Substitutions in a minibinder against the ferric uptake regulation protein

The target is the ferric uptake regulation protein from Hydrogenothermaceae.

Target sequence: MKKSELLKEFKHYIKKSGLKYTPQREAIFRKIISTKGHFEIEDLIHKIKTKNMSVSRATVYRTLNILKEMGLVNEVIKYGNKTIYEVALKEHHDHLICKKCGKIIEFHSDEIEKLQDKICNKYDFKPEFHRLEIFGICKECRQK

Starting binder sequence: NERRRRLLNSSEVEIEIAEYLMRLAKKNGSPLYPILKKAKEMLLAMRKAYKSGEMSDDEFSAELKKIAKMLDAIDQELSDEIKAAENQ

Predicted structure:
Amino acid sequence: MKKSELLKEFKHYIKKSGLKYTPQREAIFRKIISTKGHFEIEDLIHKIKTKNMSVSRATVYRTLNILKEMGLVNEVIKYGNKTIYEVALKEHHDHLICKKCGKIIEFHSDEIEKLQDKICNKYDFKPEFHRLEIFGICKECRQK
Amino acid sequence: NERRRRLLNSSEVEIEIAEYLMRLAKKNGSPLYPILKKAKEMLLAMRKAYKSGEMSDDEFSAELKKIAKMLDAIDQELSDEIKAAENQ
Repeated sequence: MKKSELLKEFKHYIKKSGLKYTPQREAIFRKIISTKGHFEIEDLIHKIKTKNMSVSRATVYRTLNILKEMGLVNEVIKYGNKTIYEVALKEHHDHLICKKCGKIIEFHSDEIEKLQDKICNKYDFKPEFHRLEIFGICKECRQK
Repeated sequence: NERRRRLLNSSEVEIEIAEYLMRLAKKNGSPLYPILKKAKEMLLAMRKAYKSGEMSDDEFSAELKKIAKMLDAIDQELSDEIKAAENQ
């Protein structure tokens, strides 16, 4: 889906929710949607406020929540007082998370997907989505 | 059930905002830290009362709106304090 179509969906969602569509919310939307990989809210806020001092921290938090409700942003993990997000525009993947340094490794395994399907079928369960996070210690941290 | 879910989600976002502003206030030695701590405590208490049925949807929504406005004002004041410190 093109970014211009996502902006139209965002505008529609804001108005449908009874909220005002503002230049500040559009600027936040554009920054978030263009962010590649994983990000923390604090780093996002810093980048946005450096470019546009008029945007409040609270508005960034609330706009991010709107994007989560729309399914355009996923919460990957809460780790201590940090929450890590990603833009939900690519194929499903799972995560390895280093408990020591916080490194996040994306992976996909057809074998795991097949086992999940087999379990769901065994219990006559209709899956809609899943999340799989494996916590451990990354190669770099193990070599220290 | 949809409205309840959204109100609970909104209250969690306001708690996250309060927590972020508390960390920022503490880092910068701001006198705003105690009022932010109080705001967070109020949000947690309201959320508990709402979950238990002691507050209606309308009451919870109205109180959330009040605290959100208070957090906006504190956010702005904290931003002004930080900007003033950078300009010395």

Every structure and every effect on binding described here is computed, and none is measured.

True or false: compared with the incumbent, the best design so far, the binder substitutions Ala68Trp and Asp75Arg change predicted binding very little. Result: false; it deteriorates sharply. In the starting binder's third helix, Ala68 makes a backbone hydrogen bond to the target's Arg62, while Asp75 pairs with the target's Arg57 and hydrogen-bonds to the backbone there and at Ala58. The variant cannot be placed reliably. Arginine facing arginine suggests repulsion, though tryptophan's bulk may contribute.

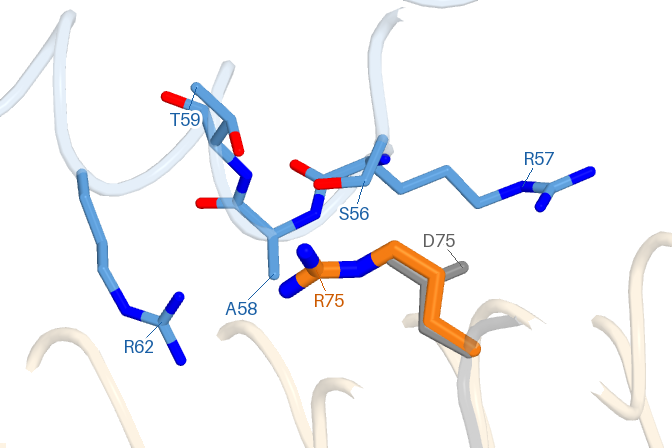
Asp75Arg, overlaid on the earlier pose, near the target's Arg57, Ala58 and Arg62, with the old side chain gray, the new one orange and target residues blue. The close-ups each come from a single predicted structure, whose polar contacts are dashed; the text goes by what most predictions agree on, which may be fewer bonds.

Is predicted binding impaired by Ala68Val with Ser79Ala? Result: yes, impaired. Val68 only grazes the target's Arg62, and Ala79, also in the third helix, lacks the hydroxyl that bonded to the target's Arg57. The binder shifts, and its Val13 and Tyr20 lose some packing.

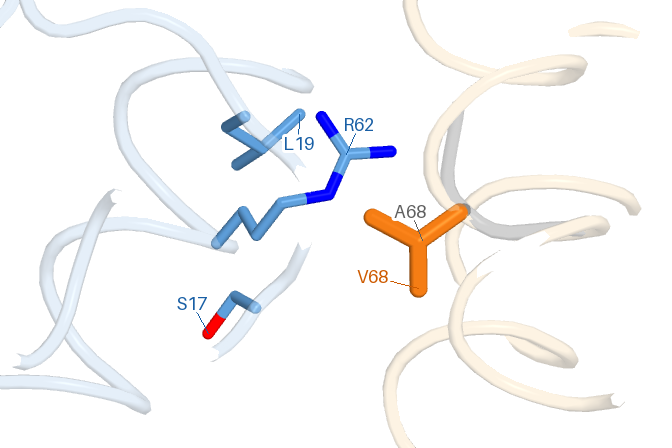
Ala68Val near the target's Ser17, Leu19 and Arg62, with the old binder overlaid on the new pose.

Would Glu12Val with Ile17Val, both in the first helix, be expected to improve on the incumbent? Result: no, a step backward. Glu12 merely brushes the target's Lys78, but Ile17 nestles against its Ala58, Tyr61 and Arg62. Valine, one carbon smaller, no longer reaches Arg62, a plausible cause of the decline. The binder's Glu16 also loses its salt bridge to Lys78.

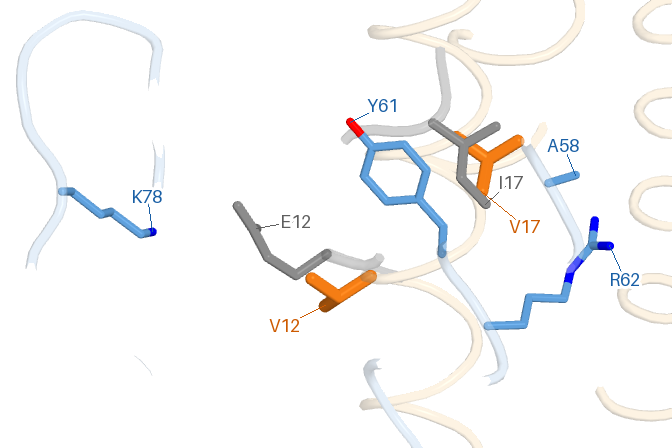
Ile17Val and Glu12Val with the target's Ala58, Tyr61, Arg62 and Lys78.

True or false: Tyr20Phe with Ser79Ala leaves predicted binding much as it is. Result: false; it deteriorates greatly. Tyr20, in the first helix, lies against the target's Glu42, Ile45, Arg57 and Tyr61; phenylalanine keeps only the last two. Ala79 again gives up a hydrogen bond, and the binder's Arg23 and Asp75 lose their salt bridges. Removing two hydroxyls probably suits this charged patch poorly.

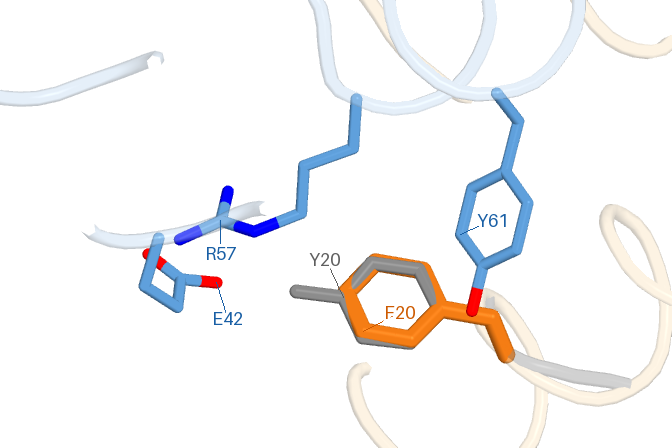
Tyr20Phe beside the target's Glu42, Arg57 and Tyr61, with the old binder overlaid on the new pose.

Do Tyr20Gln and Asp72Pro impair modelled binding? Result: yes, severely. Tyrosine's packing and the salt bridge from Asp72 to the target's Arg62 give way to a complex with no dependable arrangement. Proline removes a charge and may distort the third helix, so glutamine's share is unclear.

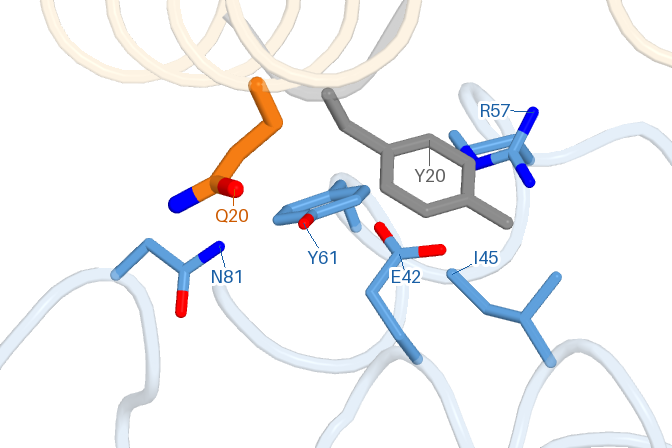
Tyr20Gln with the target's Glu42, Ile45, Arg57 and Tyr61.

Is the design with Glu14Leu and Ile17Val a predicted improvement? Result: no, it falls behind. Glu14, in the first helix, forms a salt bridge with the target's Arg62, whereas leucine just skims the target's Ala58. Val17 touches the target's Arg57 but again misses Arg62. The binder moves and gains contacts, including a salt bridge from its Arg5 to the target's Glu69, which apparently cannot offset the losses.

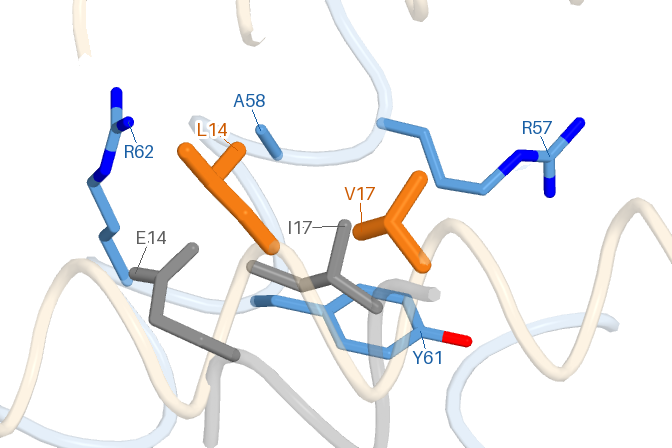
Ile17Val and Glu14Leu with the target's Arg57, Ala58, Tyr61 and Arg62.

True or false: Glu12Pro with Arg23Lys makes little difference to computed binding. Result: false; it deteriorates. Arg23, in the first helix, forms a salt bridge with the target's Glu42; lysine keeps the charge but bonds to the target's Asn81 instead. Pro12 makes no lasting contact and may strain the helix. Either substitution could be responsible.

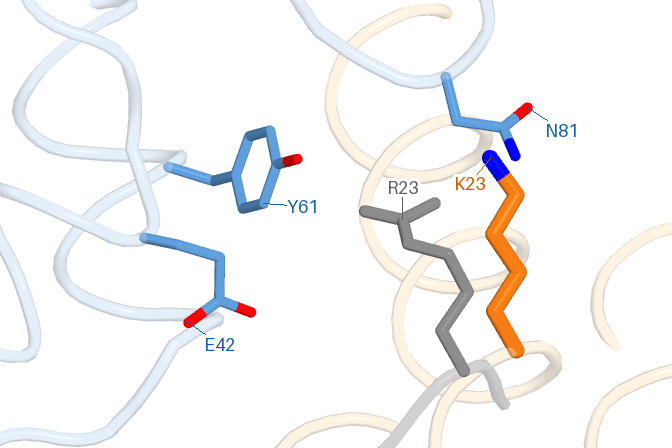
Arg23Lys with the target's Glu42, Tyr61 and Asn81.

Is predicted binding impaired by Val13Thr with Met46Ile? Result: not at all; it is enhanced. Threonine resembles valine in shape, so it keeps the first helix's packing against the target's Tyr61, Arg62 and Asn65, and its hydroxyl adds a hydrogen bond to Asn65. That is the likelier source of the gain, although position 46, in the second helix and without steady target contact, could act indirectly. Both substitutions pass into the new incumbent.

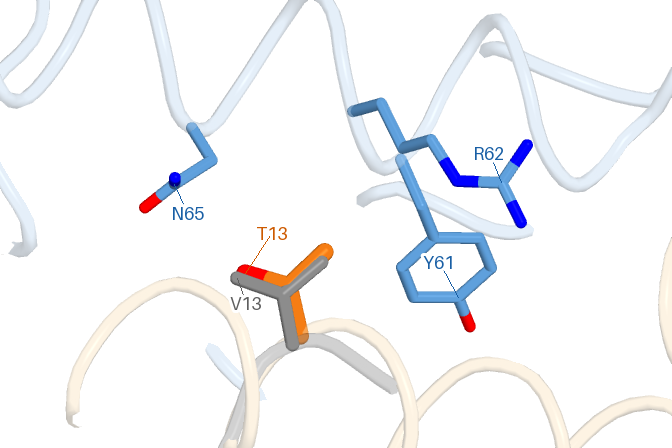
Val13Thr against the target's Tyr61, Arg62 and Asn65.

Should we expect Ser10Gln with Asp75Glu to beat this incumbent? Result: no, it is a long step backward. Either residue at position 10, in the first helix, scarcely meets the target's Asn65. Glu75 keeps the backbone hydrogen bonds and rests on the target's Ser56 and Arg57, but lacks aspartate's salt bridge. The binder's Leu24 and Ser79 also lose Arg57, and its Arg23 loses the target's Glu42. The longer side chain seems to unsettle this particular network.

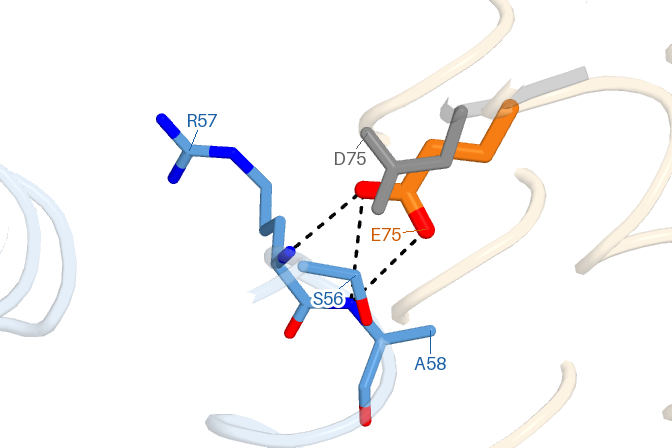
Asp75Glu with the target's Ser56, Arg57 and Ala58.

True or false: Thr13Met with Tyr20Glu hardly alters predicted binding. Result: false; it deteriorates steeply. Met13 loses both the packing on the target's Arg62 and the hydrogen bond to its Asn65. Glu20 gains a salt bridge to the target's Arg57, but puts negative charge beside the target's Glu42, probably a costly trade. The binder's Asp75 and Ser79 lose side-chain bonds to Arg57.

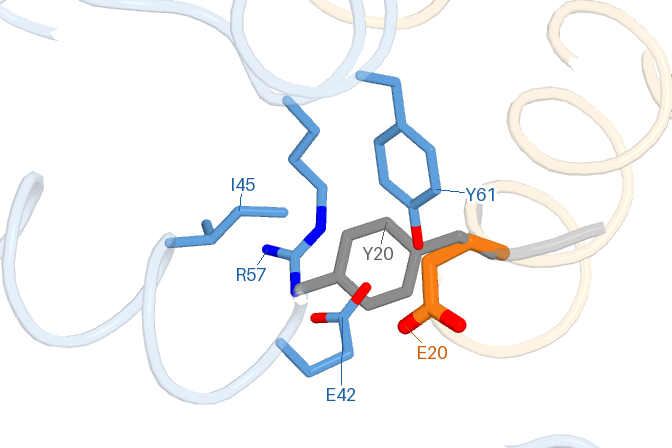
Tyr20Glu with the target's Glu42, Ile45, Arg57 and Tyr61.

Does modelled binding suffer from Thr13Met with Tyr20Ile? Result: yes, heavily. No trustworthy placement emerges to replace the contacts of Thr13 and Tyr20. Methionine may be too long for threonine's site, and isoleucine offers nothing polar to the target's Glu42 and Arg57.

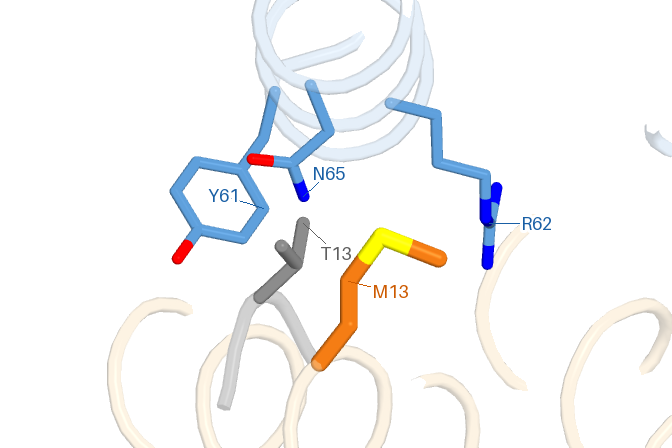
Thr13Met with the target's Tyr61, Arg62 and Asn65.

Are Tyr20Ser and Met42Arg predicted to make a better binder? Result: yes, an improvement. Serine gives up much of the ring's packing but still touches the target's Tyr61, and hydrogen-bonds to both its Glu42 and Arg57. A small, neutral hydroxyl seems well suited between opposite charges, even though the binder's Asp75 and Ser79 lose side-chain bonds to Arg57. The binder's position 42, in the second helix, has no steady target contact before or after, though an indirect effect remains possible. Both are carried forward.

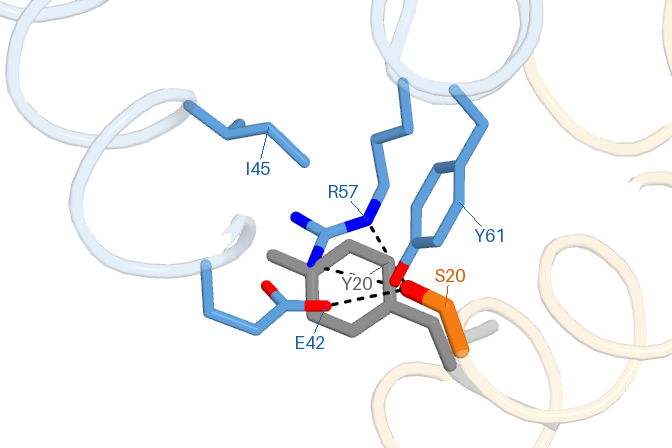
Tyr20Ser with the target's Glu42, Ile45, Arg57 and Tyr61.

True or false: Ser20Asn with Asp72Glu leaves computed binding nearly unchanged. Result: false; it deteriorates. Asn20 keeps serine's bonding partners and adds a hydrogen bond to the target's Tyr61. Glu72 keeps the salt bridge to the target's Arg62 and adds a bond to its Ser56. These contacts do not explain the decline.

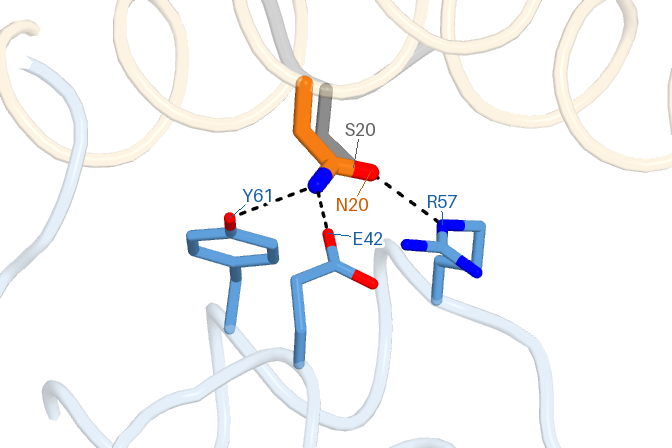
Ser20Asn with the target's Glu42, Arg57 and Tyr61.

Is predicted binding impaired by Arg23Lys with Ala68Leu? Result: no, it is roughly preserved, and the incumbent stays. Lys23 loses the salt bridge to the target's Glu42 and only brushes its Asn81. Leu68 trades the backbone hydrogen bond for packing on the target's Arg62. The effects may cancel, or both may be small.

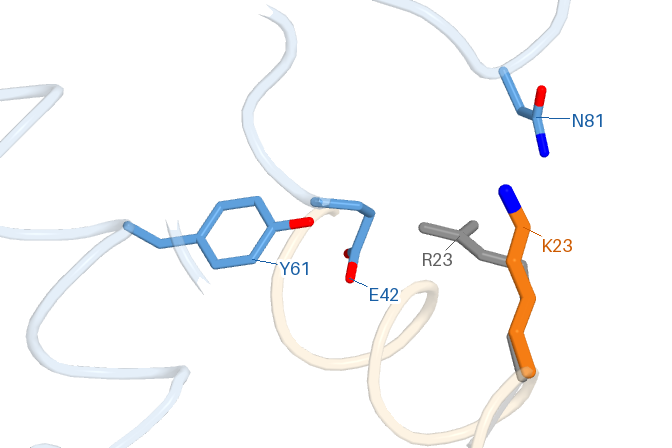
Arg23Lys beside the target's Glu42, Tyr61 and Asn81.

Would Ile17Ala with Glu19Ala be expected to surpass the incumbent? Result: no, it falls far behind. Position 19, in the first helix, has no steady target contact either way. Ala17 retains the target's Ala58 and Tyr61 but, like valine, misses Arg62, which suggests that isoleucine's bulk is needed to fill this site.

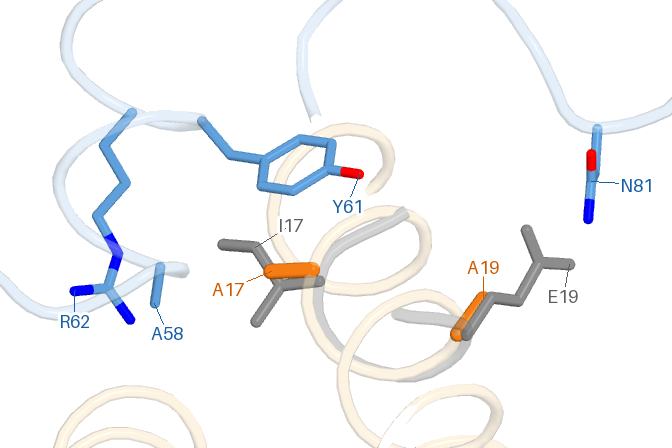
Ile17Ala and Glu19Ala with the target's Ala58, Tyr61, Arg62 and Asn81.

True or false: applied to the present incumbent, Ser10Gln with Asp75Glu changes predicted binding very little. Result: false; binding improves. Gln10, like serine, only grazes the target's Asn65. Glu75 again keeps the backbone bonds to the target's Arg57 and Ala58 and adds packing on its Ser56 and Arg57. Since Tyr20Ser and Met42Arg arrived, however, the binder's Asp75 and Ser79 have had no side-chain bonds to Arg57 to lose. That may be why a pair that hurt before now helps. Both join the incumbent.

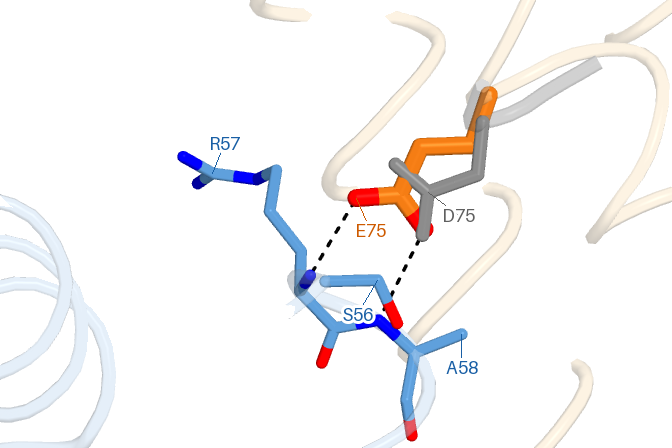
Asp75Glu beside the target's Ser56, Arg57 and Ala58.

Do Ile17Thr and Arg23Glu impair modelled binding? Result: yes, drastically. The binder finds no reliable position. Threonine puts a smaller, polar group where isoleucine packed, and glutamate replaces attraction to the target's Glu42 with likely repulsion.

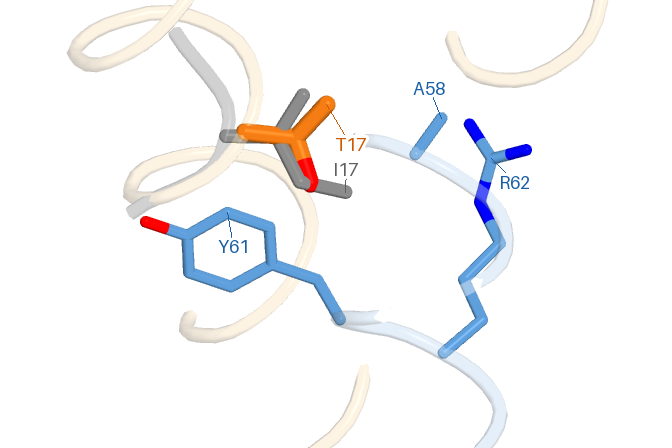
Ile17Thr with the target's Ala58, Tyr61 and Arg62.

Is Thr13Asn with Glu75Ile a predicted advance? Result: no, a large step backward. The complex cannot be modelled with confidence. Asparagine lacks the branched shape with which threonine fits the target's Tyr61, Arg62 and Asn65, and isoleucine's side chain cannot accept hydrogen bonds from the target's backbone at Arg57 and Ala58. Either loss could matter.

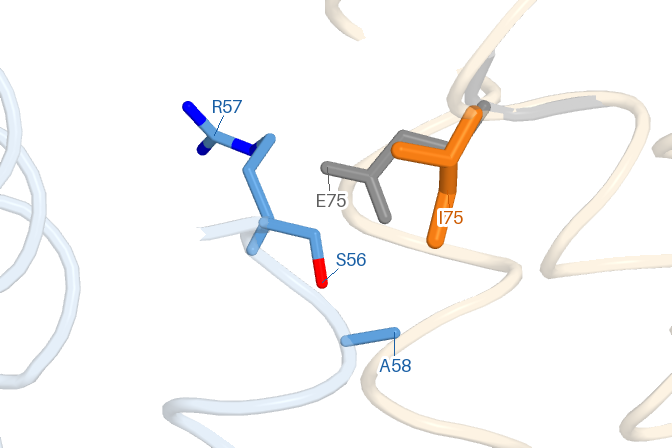
Glu75Ile, overlaid on the earlier pose, with the target's Ser56, Arg57 and Ala58.

The best design overall carries Ser10Gln, Val13Thr, Tyr20Ser, Met42Arg, Met46Ile and Asp75Glu. It is predicted to bind far better than the starting binder, with a confidently modelled interface.

Final binder sequence: NERRRRLLNQSETEIEIAESLMRLAKKNGSPLYPILKKAKERLLAIRKAYKSGEMSDDEFSAELKKIAKMLDAIEQELSDEIKAAENQ

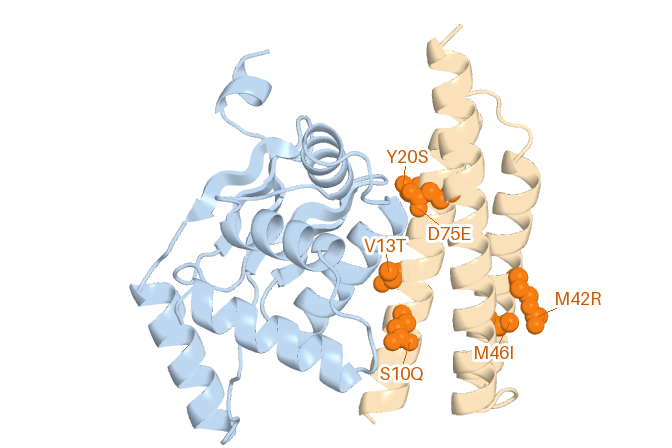
The final complex, with the target pale blue, the binder pale orange and side chains that differ from the start shown as orange spheres.

What, then, does this target want? The predictions favor a binder whose first and third helices meet the target helix running through Arg57, Ala58, Tyr61, Arg62 and Asn65. In the binder's first helix, they favor isoleucine at 17 and compact, branched threonine at 13, although threonine's hydrogen bond to Asn65 is absent from the final model. They favor serine at 20, bridging the target's Glu42 and Arg57, with the binder's Arg23 also pairing with Glu42 and its Glu16 resting on Tyr61.

The target's Arg62 is best met by the binder's Glu14 and Asp72, with alanine at 68, where leucine also seems tolerable. Position 75 calls for an acid to bond to the target's backbone at Arg57 and Ala58: aspartate in the design with Tyr20, glutamate in the one with Ser20 and Arg42.

Because substitutions come in pairs, these individual preferences are inferences. With that caution, the predictions argue against shrinking position 17, enlarging 13, putting purely nonpolar side chains at 20 or 75, placing proline in the binding helices, and bringing like charges up to the target's Glu42 or Arg57.